An exposed strand beside a helix poses two chemical problems for a binder: the strand's backbone needs hydrogen-bond partners, and the nonpolar side chains nearby need cover that leaves their charged neighbors satisfied. Our target, a DUF1059 domain-containing protein from Salegentibacter, presents such a site.

Target sequence: MKVYHCRDAGFECKLEIHGDDKEEILRLAEIHALKVHGQEPSDQMREDMERLVRNEKHSPADDVKMNQ

Starting nanobody: DVQLVESGGGSVQAGGSLRLSCAASGKTFSDFMYGWFRQAPGKEREGVAAGIAIYDVTYYADSVKGRFTVSLDNAENTVYLQMNSLKPEDTALYYCAAVDVRGIAILLYELYAYWGQGTQVTVSS

Predicted complex (target, then binder):
């Protein structure tokens, strides 16, 4: 339950990538950045993107249910 | 909107192979991510494999890696699932599903918008 928003990386882009595995999300995010935005992959770009992957939760009630 | 029709299901002995097809119509094929999902009786629907033609990217559930291959044929508007080394645990109703590439969903069935009716795969020991 994770999401990456391309707009958070500073692009004028509405792409969202949803998944359970951060590494799978980031693999696509790097490919998209290269093919659509012309951004060459680098270790720095990968680290920046990793910080932009967020946990996806429906509501605070879902968090409480999980803790109970 | 998008119509998806699966075919190629059937019965096979453990160790055998099957190839599923999913014919897509109604909208531009390359605008969508396509996924294969499966559901056995009494279990939740689970992701099997998925692909995105415009990025040339595929994803697999751990339980099928090395045995299953998803492929997308943009010219024929068709998604395939090649299933090798089949096990009884692979027995399920297999679905093809689609979601717009603007909202990509890696093997998360809840986020897929369009679904086929399913094709049964039965693997006997």
């Amino acid at each position: 339950m994770k999401v990456y928003h391309c707009r958070d990386a500073g692009f004028e882009c509405k792409l969202e990538i949803h998944g359970d595995d951060k590494e799978e999300i980031l693999r696509l995010a790097e490919i998209h950045a290269l093919k659509v935005h012309g951004q060459e992959p680098s270790d720095q770009m990968r680290e920046d993107m990793e910080r932009l992957v967020r946990n996806e939760k429906h509501s605070p009630a879902d968090d409480v249910k999980m803790n109970q | 909107d998008v119509q998806l029709v699966e075919s190629g299901g059937g019965s096979v002995q453990a160790g055998g192979s099957l190839r599923l097809s999913c014919a897509a119509s109604g909208k531009t094929f390359s605008d969508f991510m396509y996924g294969w999902f499966r559901q056995a009786p009494g279990k939740e629907r689970e992701g099997v494999a998925a692909g995105i033609a415009i990025y040339d990217v595929t994803y697999y559930a751990d339980s099928v890696k090395g045995r299953f291959t998803v492929s997308l044929d943009n010219a024929e508007n068709t998604v395939y699932l090649q299933m090798n080394s089949l096990k009884p645990e692979d027995t399920a109703l297999y679905y093809c599903a689609a979601v717009d590439v603007r909202g990509i969903a890696i093997l998360l069935y809840e986020l897929y918008a369009y679904w086929g009716q399913g094709t049964q795969v039965t693997v006997s020991s």

Nothing here is measured in a laboratory: all structures and outcomes are computed. Numbering is sequential along each chain, with no antibody scheme.

At the start, the binder's CDR3 pairs backbone to backbone with target strand residues E16 and H18, while CDR2 lies against the helix carrying E24, L28, I31 and H32. Each mutant is made from, and compared with, the parent sequence, meaning the best design so far.

We begin with Y55G, Y59Q, R102Y and I106V. Binder Y55 covers target L28, I31 and H32, Y59 meets target E24, and R102 and I106 pair with the strand. Predicted engagement wanes sharply. No reliable complex emerges, so the replacements cannot be judged separately, although losing the Y55 ring plausibly contributes.

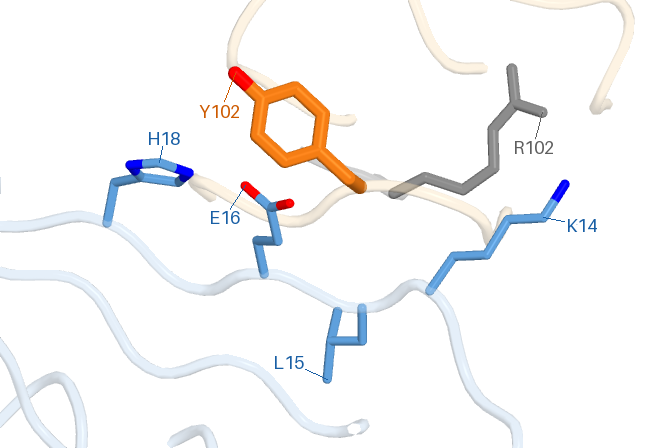
R102Y near target K14, L15, E16 and H18, with the old side chain gray, the new one orange and target residues blue. Each close-up shows one of several predicted models, with close polar atoms joined by dashes; the text goes by what most predictions agree on, which may be fewer bonds.

L108M replaces a CDR3 leucine resting on target H18 and G19. Computed binding strength seems lower than for the parent sequence. Methionine keeps those neighbors and adds target M1 and D20, so contacts do not explain the loss; ordering a flexible, unbranched chain may be costly.

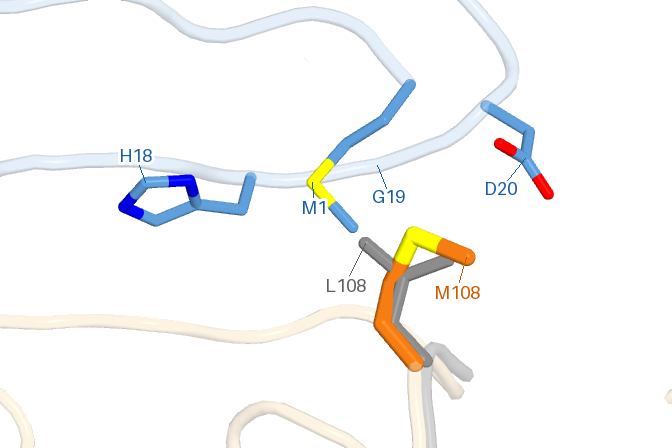
L108M beside target M1, H18, G19 and D20.

The next mutant combines L108I, at that same leucine, with R102D, where arginine bonds to target E16 through its backbone. Modelled binding is improved, and both replacements are carried forward. D102 keeps the backbone bond and forms a salt bridge with target K14, while I108 covers target M1, H18 and G19. Binder Y59 loses its hydrogen bond to target E24. Charge pairing, branched packing or both could explain the gain.

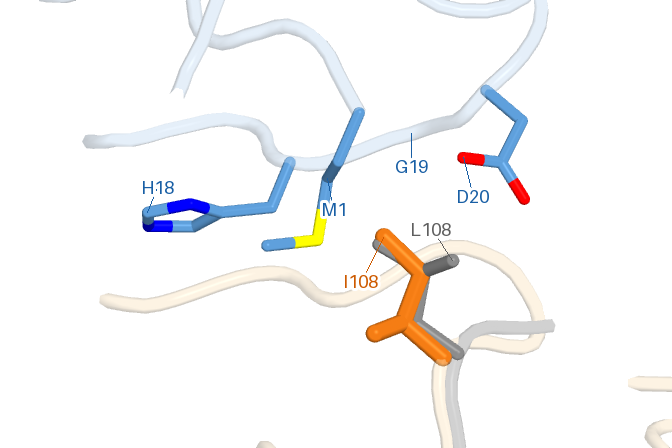
L108I beside target M1, H18, G19 and D20.

A105H and Y109P alter a CDR3 alanine that grazes target H18 and a tyrosine with no lasting target contact. In predicted binding, the pair is a large step backward. The model cannot place the binder confidently, and either added bulk or proline's constrained backbone could be responsible.

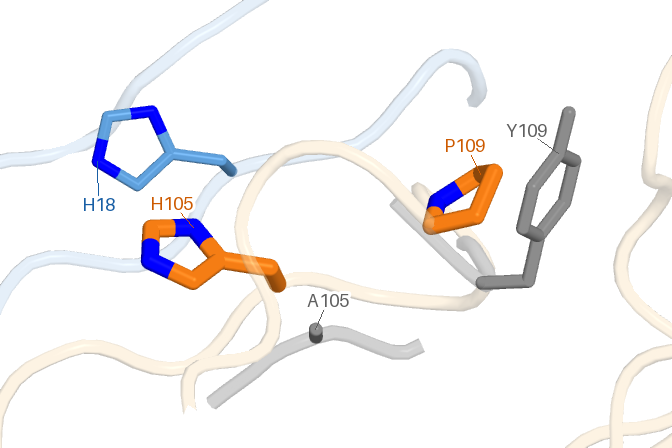
A105H and Y109P with target H18.

Now take A105H alone, enlarging the alanine beside target H18. This mutant is expected to associate far less readily than the parent sequence, again without a dependable complex. Histidine therefore suffices to do the damage in these surroundings, perhaps by crowding the paired strands.

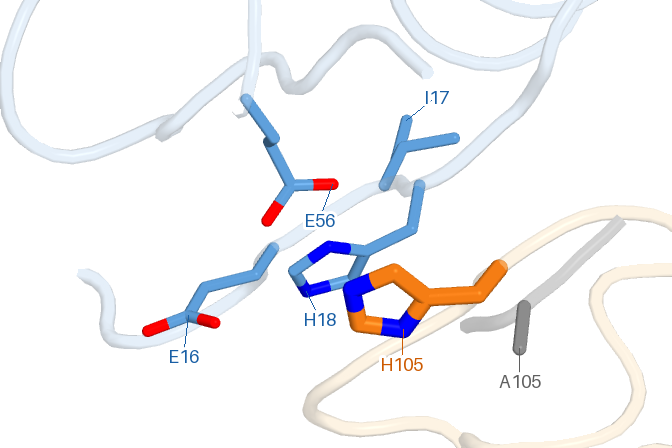
A105H overlaid on the earlier design's pose, near target E16, I17, H18 and E56.

I54Y, Y55Q, I104L and L111G span both loops. I54 brushes target K35, Y55 covers the helix, I104 nestles against target L15, I17 and L28, and L111 meets target H18. The replacements make the binder engage much worse in the model. No trustworthy geometry remains, though disturbing both Y55 and I104 is a plausible cause.

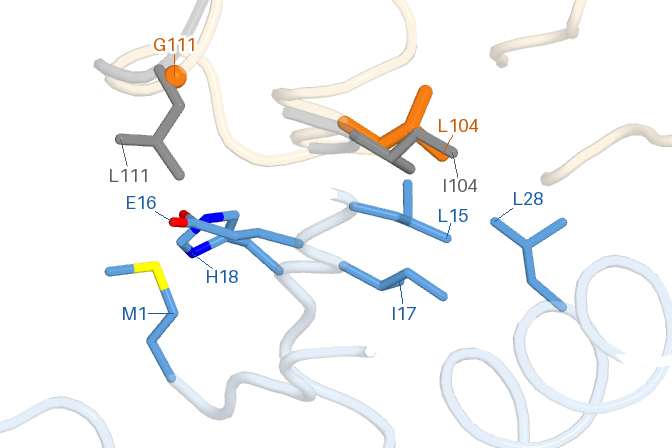
I104L and L111G overlaid on the earlier design's pose, near target M1, L15, I17, H18 and L28.

Y109P alone replaces the CDR3 tyrosine that has no steady partner. Predicted engagement persists essentially unchanged, and the parent sequence stays. Proline also makes no lasting contact, which supports histidine as the cause of the double mutant's loss.

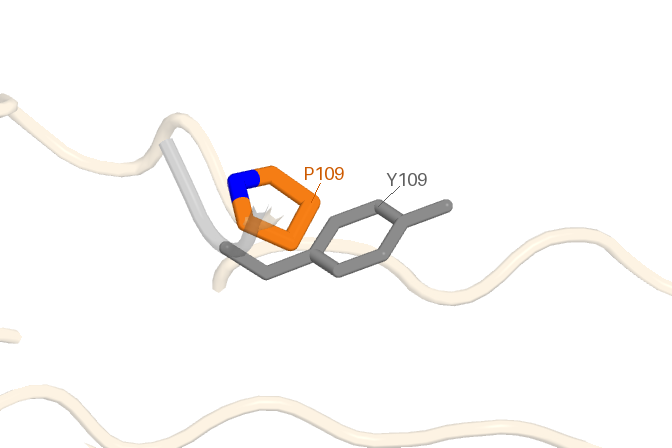
Y109P, with no target residue close enough to draw.

Consider I52F, T58N, Y59H and L111M. In CDR2, I52 rests on target L28, T58 skims target R27 and Y59 lies against target E24; in CDR3, L111 meets target H18. Computed binding strength seems far lower. The binder's placement is uncertain, so crowding of the helix by phenylalanine is only one possibility.

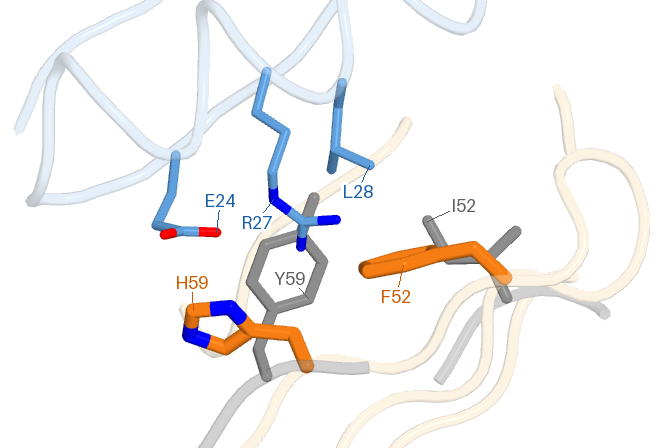
Y59H and I52F near target E24, R27 and L28.

Y55L and I106F replace the tyrosine hydrogen-bonded to target H32 and the isoleucine against target I17, E24 and I25. Modelled binding is severely impaired, with no convincing arrangement of the chains. Leucine cannot supply that hydrogen bond, and phenylalanine may be too large, but their effects are not separated.

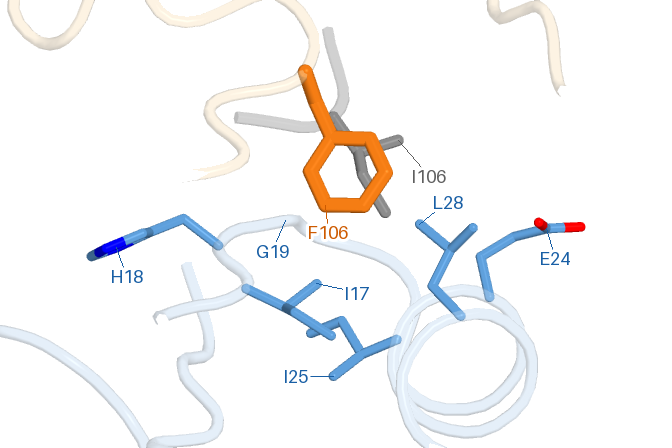
I106F among target I17, H18, E24, I25 and L28.

Y55F, D102G, I104V and L111I come together. Y55 bonds to target H32, D102 pairs with target K14, I104 sits between strand and helix, and L111 touches target H18. For predicted binding, this is a major step backward. There are no reliable contacts to inspect, but removing a hydroxyl, a charge and some nonpolar bulk may add up.

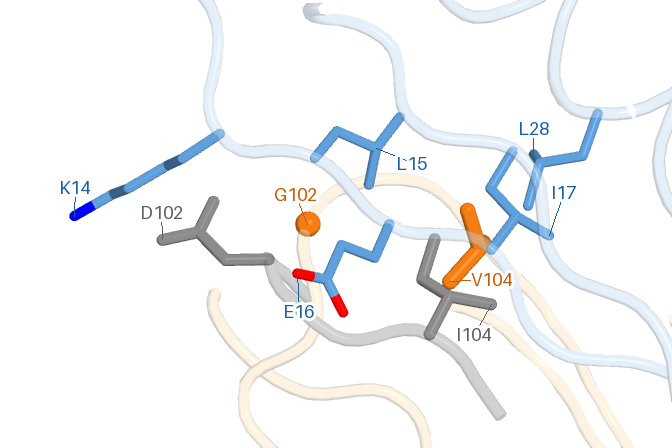
I104V and D102G overlaid on the earlier design's pose, near target K14, L15, E16, I17 and L28.

Y55P changes only the tyrosine lying across target L28, I31 and H32. The mutant is expected to associate far less readily, and the model finds no secure placement. Proline removes the aromatic ring and hydroxyl and may also distort CDR2. Every mutant that replaces Y55 fares badly, suggesting an anchoring role, although only this one isolates the position.

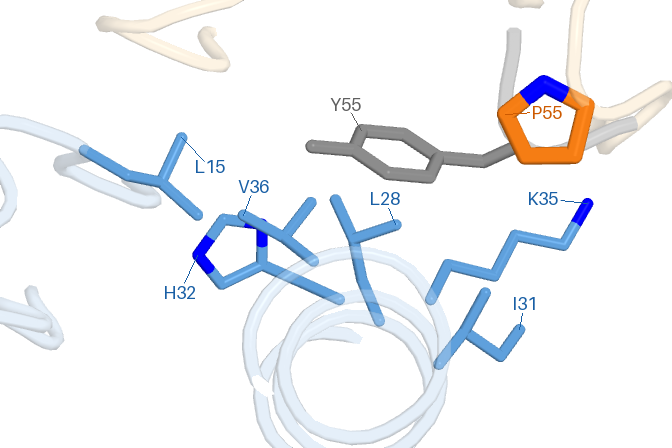
Y55P overlaid on the earlier design's pose, near target L28, I31, H32, K35 and V36.

G103R adds a side chain where a CDR3 glycine makes only glancing contact with target E16 and H18. It makes the binder engage better in the model and joins the parent sequence. Arginine lies against target E16 and forms a salt bridge with it, so the likely gain is charge pairing on top of the existing backbone bonds.

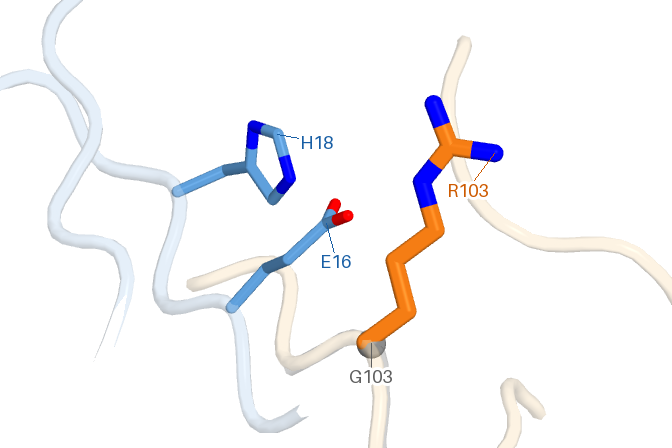
G103R beside target E16 and H18.

Next come F32Y, A53L, A105H and L111G. F32 in CDR1 and A53 in CDR2 have no steady partners, A105 grazes target H18, and L111 now touches target M1, H18 and H58. Predicted engagement intensifies, and all four are carried forward. H105 packs against target H18, while Y32, L53 and G111 make no lasting contact. Binder R103 loses its packing against target E16 but keeps the salt bridge.

Recall that A105H alone is very damaging in an earlier parent sequence. Removing the L111 side chain may free room for histidine beside target H18. That remains an inference, since Y32, L53 and R103 also distinguish the two settings.

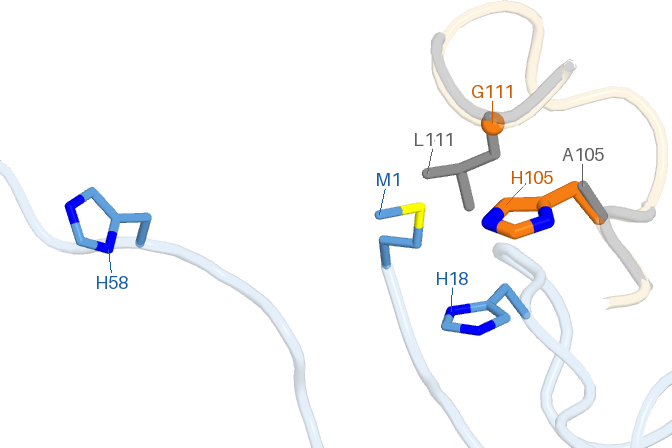
L111G and A105H near target M1, H18 and H58.

I106R replaces an isoleucine that now touches target E24 and shares backbone bonding with target H18. Computed binding strength seems far lower than for the parent sequence. Arginine still touches E24 but forms no salt bridge, the backbone bond disappears, and binder Y59 leaves E24. The long, charged chain probably disturbs strand pairing.

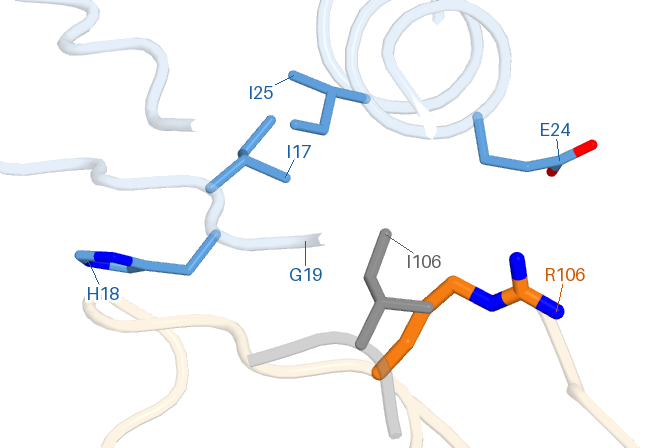
I106R among target I17, H18, G19, E24 and I25.

I104Y enlarges the residue that contacts target L15, I17 and L28 and bonds to the backbone of E16 and H18. Modelled binding is severely impaired. Tyrosine retains all these contacts, and binder T58, Y59 and I106 even gain others, so the contacts do not explain the result. A large ring with a polar tip may fit this nonpolar patch poorly.

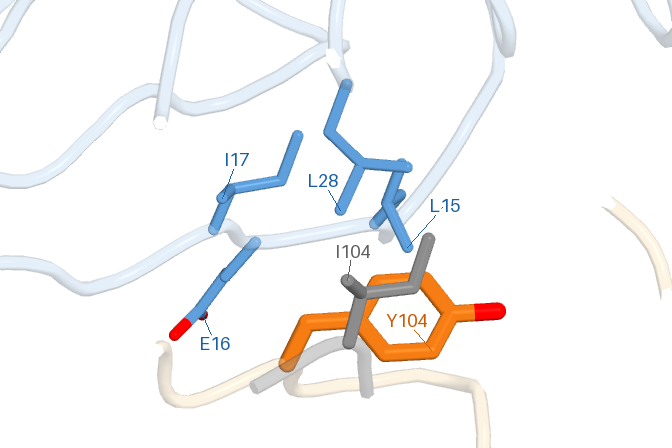
I104Y among target L15, E16, I17 and L28.

I54V shortens the CDR2 isoleucine that brushes target K35. In predicted binding it is neither a clear gain nor a clear loss, and the parent sequence stays. Valine touches K35 just as lightly, suggesting that the missing carbon contributes little.

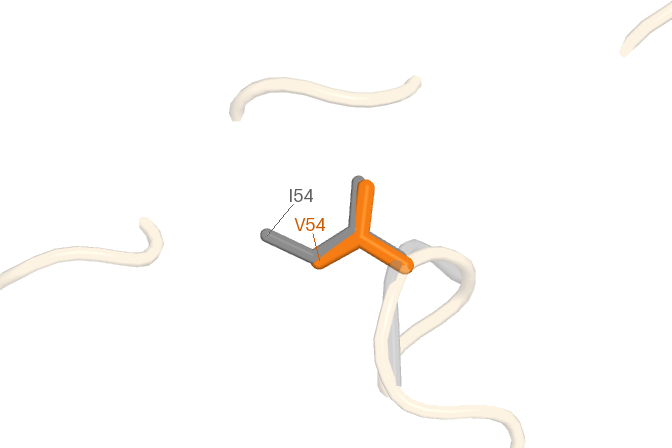
I54V, with no target residue close enough to draw.

The best design overall carries F32Y, A53L, R102D, G103R, A105H, L108I and L111G, and is predicted to bind far better than the starting nanobody.

Final sequence: DVQLVESGGGSVQAGGSLRLSCAASGKTFSDYMYGWFRQAPGKEREGVAAGILIYDVTYYADSVKGRFTVSLDNAENTVYLQMNSLKPEDTALYYCAAVDVDRIHILIYEGYAYWGQGTQVTVSS

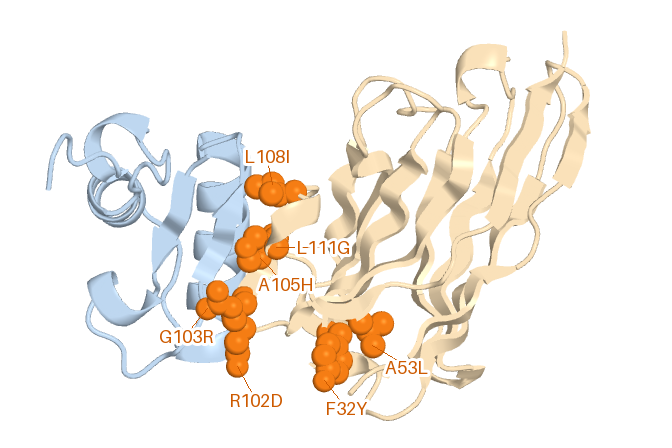
The final complex, with the target pale blue, the binder pale orange and side chains that differ from the start as orange spheres.

The predictions favor a CDR3 whose backbone at 102, 104 and 106 pairs with target E16 and H18, with isoleucine at 104 and 106 and arginine at 103 to meet the charge of E16. Aspartate at binder 102 and isoleucine at 108 are favored as a pair, although the salt bridge to target K14 is absent from the final complex. Histidine at binder 105 suits target H18 only in context, possibly needing a small residue at 111. Against the helix, the favored binder keeps nonpolar I52 and aromatic Y55 and Y59, with Y55 hydrogen-bonded to target H32.

Binder positions 54 and 109 tolerate valine and proline, respectively. The predictions argue against giving up Y55, and against tyrosine at 104, arginine at 106 or methionine at 108, even where a replacement adds contacts.